# Side-chain changes in a minibinder against a muconolactone isomerase domain-containing protein

The target is a bacterial muconolactone isomerase domain-containing protein.

Target sequence: MDFFVTAAPGLTAEAEAYQAEEKQALNELRAEGVVSAAYVRTDGQGLVGIVHGTDLDDVKAHLARLPFVAHGYMAFDYVPIVPV

Starting binder sequence: NNNSSKTPVGQLNNIVMDIINGKSKLSPEEVEKKAKELLKGTDAMDFLMLNMMKKLLKKKIKKTKDKEDKKAAKIARKLIKKRMKEIVKEAQQ

Modelled complex:
């Protein structure tokens, strides 16, 4: 299943402690094919991405590997999508 | 914890948070020099962190009565805003 995911802006200064781990984890998720696209909104209003897994619970488990998600600095909304 | 980082964006965050908290020991000129160098090491994955710093500095500029803090905050915010525009421009090529 494929999902369009969004995260609202809301990082605090404390999230900086995990910035290097966040970059590493995102790169790993890209290499595994879990994240096929990742974008930052140029207006600063959040992140958007395209993610893949067997179902919603599987995709949530994958994104929970991101330190910002695991530590509560970021939360995603999930919209199931299909190719056209 | 917000006290230290080895990354350029983390070191910039420390400088910014010292200004925000009224604890900066850097002159506005020292802030300009350090921020310019650290911002060279930032990329698109730092964009939300840069935007957070920009917003906090805007609030500090409005609230502070300290002329040195205000000047330092204006310089840092201007440089961060410039870097954010550069990141977007580079990504659109």
């Amino acid at each position: 299943m494929d999902f369009f995911v969004t995260a609202a802006p809301g990082l605090t200064a404390e999230a900086e402690a995990y910035q290097a781990e966040e970059k590493q984890a995102l790169n790993e998720l890209r290499a595994e094919g879990v994240v096929s696209a990742a974008y930052v909104r140029t207006d600063g209003q959040g992140l958007v991405g395209i993610v893949h897994g067997t179902d919603l619970d599987d995709v949530k488990a994958h994104l929970a590997r991101l330190p910002f998600v695991a530590h509560g600095y970021m939360a995603f909304d999930y919209v199931p999508i299909v190719p056209v | 914890n917000n006290n230290s980082s080895k990354t350029p964006v983390g070191q910039l965050n420390n400088i910014v948070m010292d200004i925000i908290n009224g604890k900066s020991k850097l002159s506005p000129e020292e802030v300009e020099k350090k921020a310019k160098e650290l911002l060279k090491g930032t990329d698109a994955m730092d964009f939300l962190m840069l935007n957070m710093m920009k917003k906090l500095l805007k609030k500090k500029i409005k609230k502070t009565k300290d002329k040195e803090d205000k000047k330092a905050a204006k310089i840092a915010r201007k440089l961060i805003k410039k870097r954010m525009k550069e990141i977007v421009k580079e990504a659109q090529q």

Every structure and every effect on binding described here comes from computational prediction rather than laboratory measurement.

## Asn2Asp/Ala44Glu/Met45Val

When Asn2Asp/Ala44Glu/Met45Val is introduced into the starting design, predicted binding is greatly weakened. Met45, in binder helix 3, originally lies against target Lys23 and Leu26 and hydrogen-bonds through its backbone to target Gln19. Binder Ala44 grazes target Val40, and binder Asn2 has no stable partner. The variant cannot be placed reliably on the target, so shortening the methionine and putting a charge near a valine are only possible causes. The starting design remains the current lead.

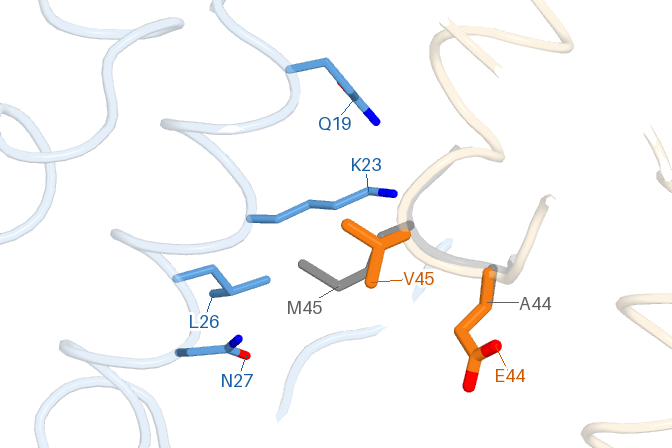
Met45Val and Ala44Glu, with old side chains in gray, new ones in orange, and target Gln19, Lys23, Leu26 and Asn27 in blue. These views use one predicted model apiece and draw its polar contacts as dashes; only those that persist from model to model count as bonds in the text.

## Phe47Val

All told, the Phe47Val variant is predicted to bind about as well as the current lead. The phenylalanine in binder helix 3 spans target Val40 and Thr42, whereas valine reaches only Val40. New packing elsewhere, of binder Thr7 on target Ala20 and binder Val9 on target Gln19, may compensate. The change is not kept.

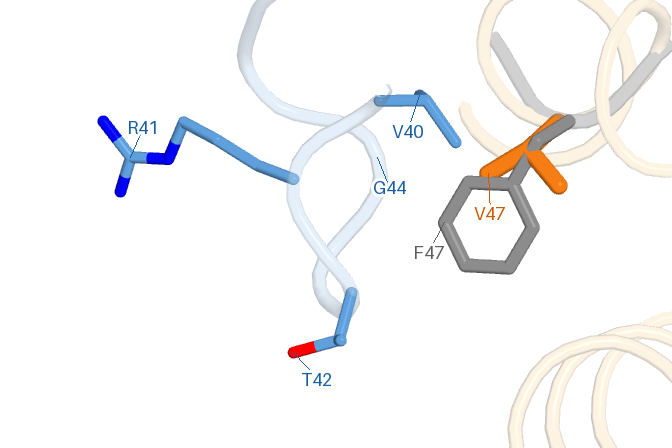
Phe47Val beside target Val40, Arg41, Thr42 and Gly44.

## Asn1Ser/Gln92Arg

The modelled interaction made by the Asn1Ser/Gln92Arg variant gains strength over the current lead. Binder position 1 has no lasting contact either way. Arg92, in binder helix 4, brushes target Thr42, where glutamine had no partner, and binder Thr7 settles against target Ala20. These small differences do not clearly explain the gain. Both changes are carried forward.

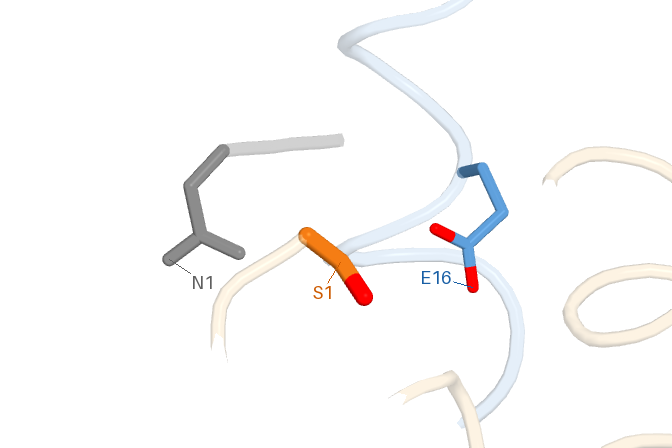
Asn1Ser with target Glu16, the old binder superimposed on the new pose.

## Asn14Met/Asp43Ala/Met45Trp

Asn14Met/Asp43Ala/Met45Trp is predicted to render the binder far less potent at binding the target. Tryptophan spreads over target Gln19, Glu22, Lys23 and Leu26, but the backbone hydrogen bond to Gln19 disappears. Alanine removes the salt bridge from binder loop residue Asp43 to target Lys23. In binder helix 1, position 14 loses its light touch on target Glu16, and Asn13 also disengages. The lost polar bonds plausibly outweigh the broader packing, and the variant is discarded.

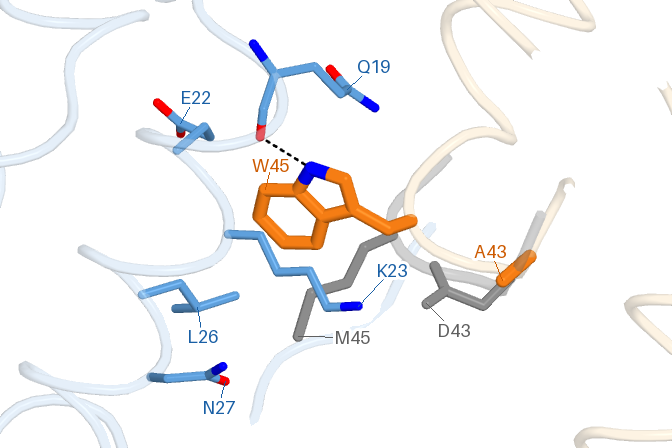
Met45Trp and Asp43Ala with target Gln19, Glu22, Lys23 and Leu26.

## Asn13Phe

Once Asn13Phe is introduced, the predicted interaction strengthens. The asparagine in binder helix 1 hydrogen-bonds to the backbone of target Ala13 and rests against target Glu16. Phenylalanine gives up that bond but packs against both residues. Binder Met49 also gains contact with target Gln19, while binder Thr7 leaves target Ala20. Covering this patch with a nonpolar ring appears to be worth more than the hydrogen bond. The variant becomes the current lead.

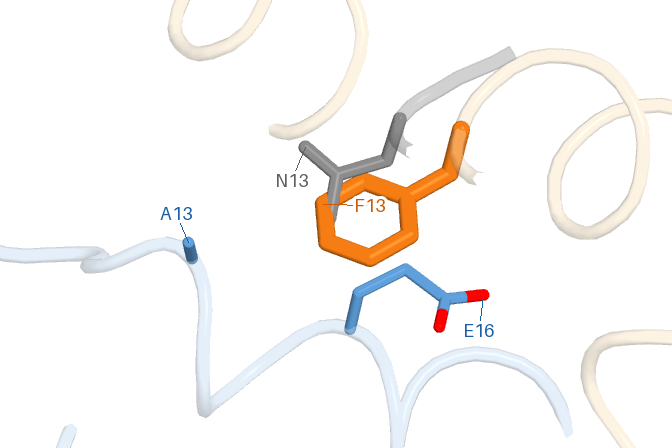
Asn13Phe beside target Ala13 and Glu16.

## Met49Arg/Leu56Tyr/Arg92Gln

When Met49Arg/Leu56Tyr/Arg92Gln enters the current lead, computed binding is sharply weakened. Met49, in binder helix 3, packs against target Ala15, Glu16 and Gln19, whereas arginine forms a salt bridge with Glu16. The binder shifts, its Phe13 and Met17 lose their packing, and its positions 56 and 92 lose faint contacts. Arginine may gain its ion pair at the expense of the surrounding fit, although its effect is not isolated here. None of the changes is kept.

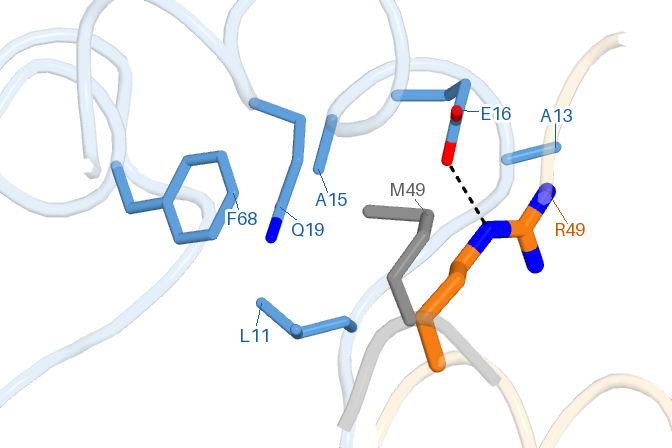
Met49Arg among target Leu11, Ala15, Glu16, Gln19 and Phe68.

## Met17Arg/Lys55Met

Overall, the Met17Arg/Lys55Met variant is expected to bind more weakly than the current lead. Met17, in binder helix 1, covers target Ala13, while arginine finds no stable partner. Binder position 55 loses only a marginal contact with target Gln45. The likelier cause is the loss of nonpolar packing on the alanine, which offers no charge for arginine to pair with. The current lead stands.

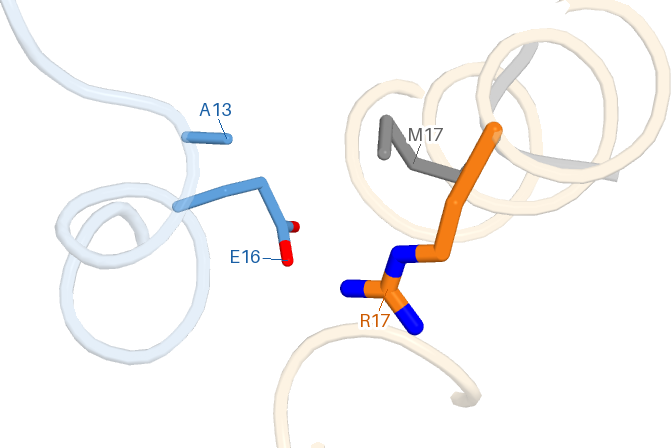
Met17Arg near target Ala13 and Glu16.

## Leu48Gln/Met49Ile/Lys55Glu

The predicted interaction made by the Leu48Gln/Met49Ile/Lys55Glu variant is stronger than that of the current lead. All three changes lie in binder helix 3. Gln48 keeps the leucine's contact with target Leu47 and exchanges target Val40 and Gly44 for Leu11. Binder Ile49 stays nonpolar, holding target Glu16 and Gln19 while releasing Ala15, and binder Glu55 no longer brushes target Gln45. The helix may sit more snugly, but no single change can take the credit. All three are carried forward.

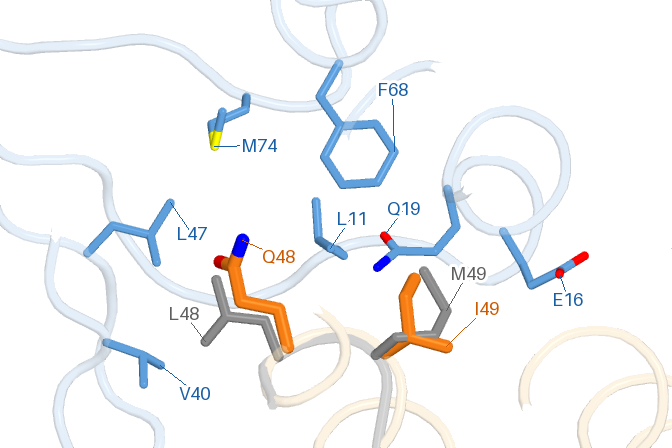
Leu48Gln and Met49Ile with target Leu11, Glu16, Gln19, Val40 and Leu47.

## Asp46Phe

Asp46Phe makes the binder much less potent in modelled binding. Asp46, in binder helix 3, forms both a hydrogen bond to target Gln19 and a salt bridge with target Lys23. Phenylalanine can make neither and merely leans on Gln19, while binder Met52 loses target Thr12. Packing seems a poor substitute for polar pairing here, and the aspartate stays.

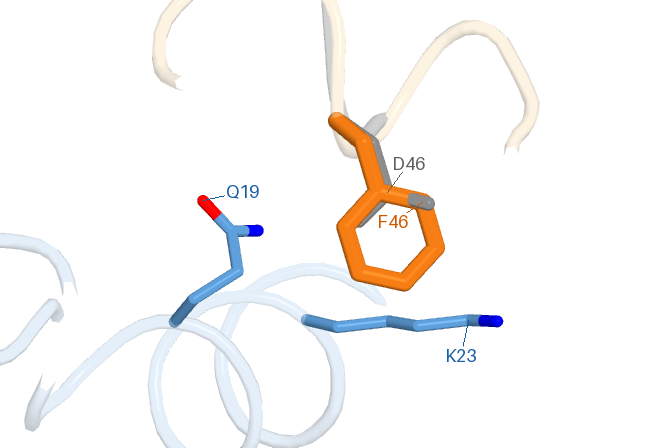
Asp46Phe beside target Gln19 and Lys23.

## Ser5Thr/Ala44Tyr/Met52Thr

Once Ser5Thr/Ala44Tyr/Met52Thr is introduced, the computed interaction weakens markedly. Met52, in binder helix 3, lies across target Thr12 and Ala13. The shorter threonine keeps Ala13 and hydrogen-bonds to the backbone of target Leu11. Binder Tyr44 bonds to target Arg30, and binder position 5 remains unengaged. However, binder Met17 leaves target Ala13 and binder Phe47 leaves target Thr42, suggesting that the new bonds do not repay the disturbed packing. The variant is dropped.

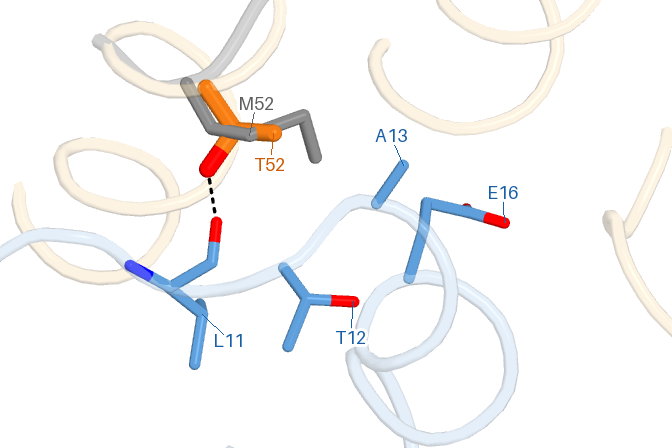
Met52Thr with target Leu11, Thr12, Ala13 and Glu16.

## Phe47Tyr

When Phe47Tyr is introduced into the current lead, predicted binding is essentially unchanged. The ring still covers target Val40 and Thr42, and tyrosine adds a hydrogen bond to the Thr42 backbone. That bond may only repay the cost of stripping water from the hydroxyl. Phenylalanine is retained.

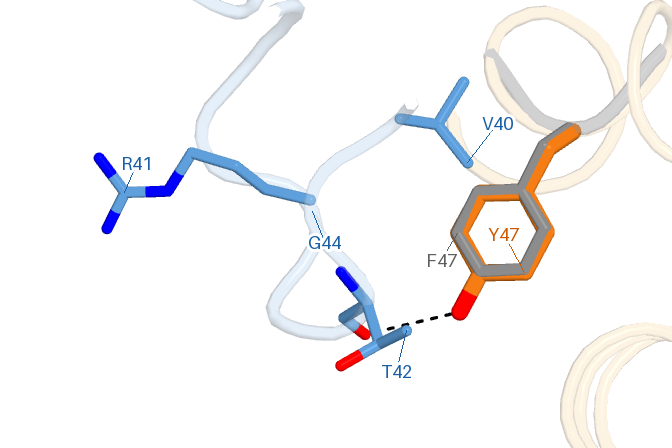
Phe47Tyr beside target Val40, Arg41, Thr42 and Gly44.

## Met17Ser/Phe47Tyr/Val88Ser

Taken together, Met17Ser/Phe47Tyr/Val88Ser gives a variant predicted to bind more weakly. Tyrosine makes the same contacts as before, and position 88 in binder helix 4 still meets target Thr42, but binder Ser17 no longer reaches target Ala13. Since the tyrosine alone is neutral, suspicion falls on the serines, particularly as the earlier loss of binder Met17 also accompanies a decline. The changes are not adopted.

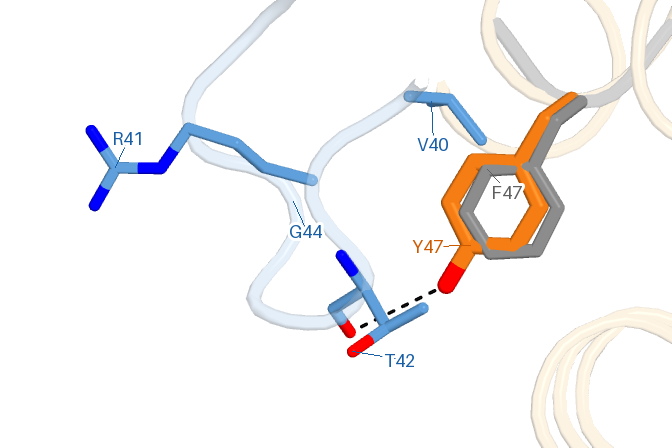
Phe47Tyr in the combined variant, with target Val40, Arg41, Thr42 and Gly44.

## Phe47Leu/Gln48Tyr

The modelled interaction made by the Phe47Leu/Gln48Tyr variant loses much strength against the current lead. The new leucine holds target Val40 but not Thr42. The tyrosine keeps target Leu11 but trades target Leu47 for Gly44, and binder Met17 loses target Ala13. Because valine is tolerated at binder position 47 in the starting design, the bulky tyrosine is the more likely cause. Neither change is kept.

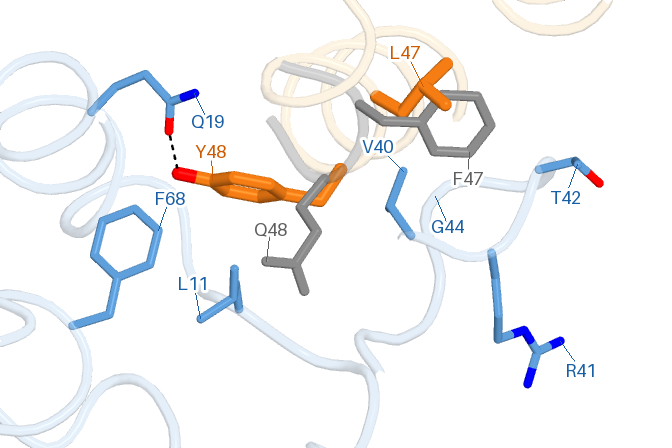
Gln48Tyr and Phe47Leu with target Leu11, Val40, Thr42 and Gly44.

## Ile49Arg

Ile49Arg is expected to render the binder far less potent at binding. The isoleucine packs against target Glu16 and Gln19, but with arginine no reliable bound arrangement emerges. This single change supports the earlier suspicion that binder position 49 cannot accommodate a long, charged side chain, despite the nearby target glutamate. Isoleucine stays.

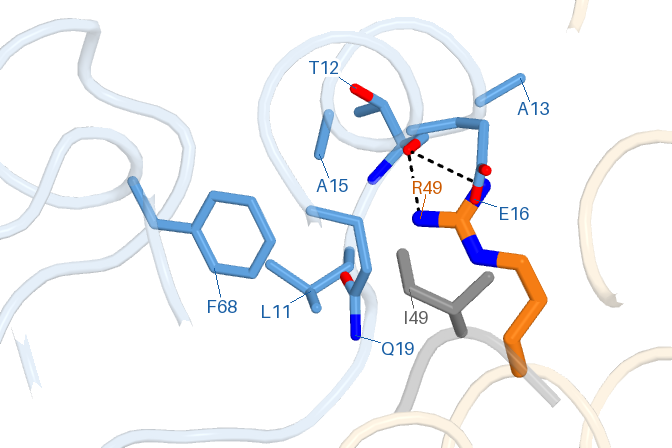
Ile49Arg among target Leu11, Ala15, Glu16, Gln19 and Phe68.

## Asp46Ser

With Asp46Ser in place, the predicted interaction weakens greatly. Serine only skims target Gln19 and Lys23, making neither the hydrogen bond nor the salt bridge. A small polar residue thus fares poorly just as the large phenylalanine does, which points to the missing carboxylate rather than to crowding. The change is rejected.

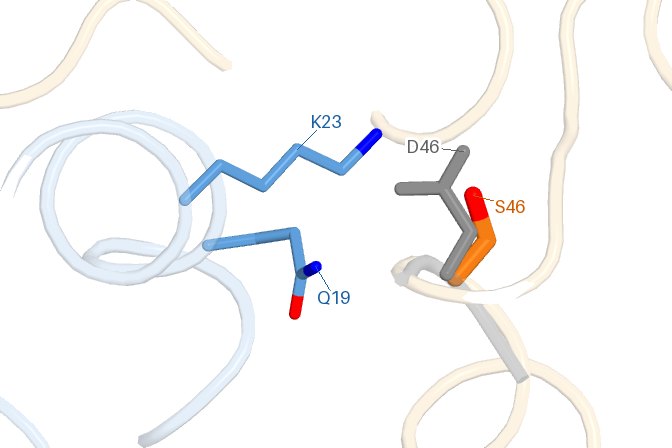
Asp46Ser beside target Gln19 and Lys23.

## Asp46Glu

When Asp46Glu is introduced into the current lead, computed binding is weakened, though less than with serine or phenylalanine. Glutamate preserves the salt bridge with target Lys23 but lies against target Gln19 without hydrogen-bonding to it. Charge apparently supplies part of the benefit, while the shorter aspartate has the geometry to serve both partners. Aspartate is retained.

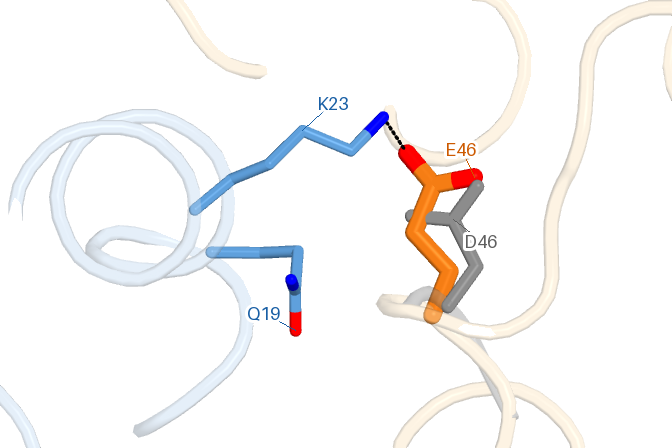
Asp46Glu beside target Gln19 and Lys23.

## Val9Ile

All told, the Val9Ile variant is predicted to bind much as the current lead does. Either side chain, in binder helix 1, only grazes target Glu16 and Gln19, so the extra carbon probably buries little surface. A new contact between binder Ser1 and target Ala17 brings no evident benefit, and valine stays.

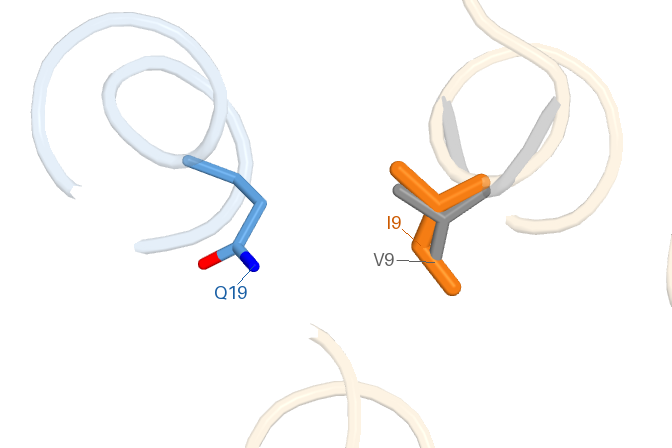
Val9Ile near target Gln19.

## The final design and what the target wants

The best design is Asn1Ser/Asn13Phe/Leu48Gln/Met49Ile/Lys55Glu/Gln92Arg. It is predicted to bind far better than the starting design, and its interface is modelled with confidence.

Final binder sequence: SNNSSKTPVGQLFNIVMDIINGKSKLSPEEVEKKAKELLKGTDAMDFQILNMMKELLKKKIKKTKDKEDKKAAKIARKLIKKRMKEIVKEARQ

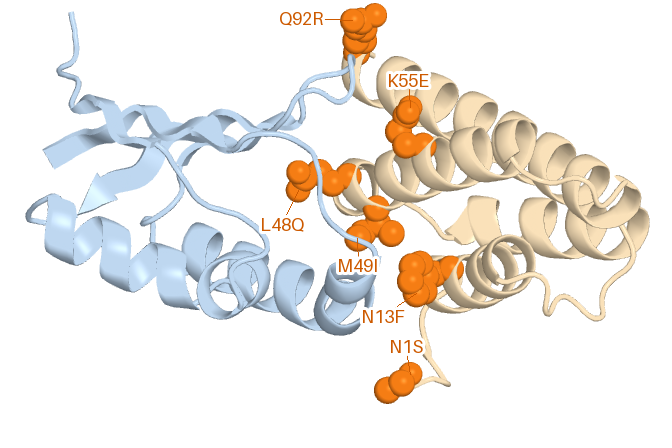
The final complex, with the target in pale blue, the binder in pale orange and side chains that differ from the start as orange spheres.

The predictions favor a polar anchor on target Gln19 and Lys23. Aspartate at binder position 46 engages both and outperforms every replacement tried, including glutamate. Binder Asp43 adds a salt bridge, and Met45 adds packing and a backbone hydrogen bond, although their value is inferred from combined changes.

Along the target stretch from Leu11 to Gln19, the predictions favor mostly nonpolar cover: phenylalanine at binder position 13, methionine at 17 and 52, and isoleucine at 49 together with glutamine at 48. Binder Phe47 meets target Val40 and Thr42, with binder Val88 also on Thr42. Position 47 of the binder is comparatively tolerant, accepting valine or tyrosine without gain.

The predictions argue against arginine at binder position 49 and, less directly, against a charged or small polar residue at 17 and a bulky ring at 48. They also disfavor new hydrogen bonds or salt bridges that come at the cost of established packing, especially around target Ala13.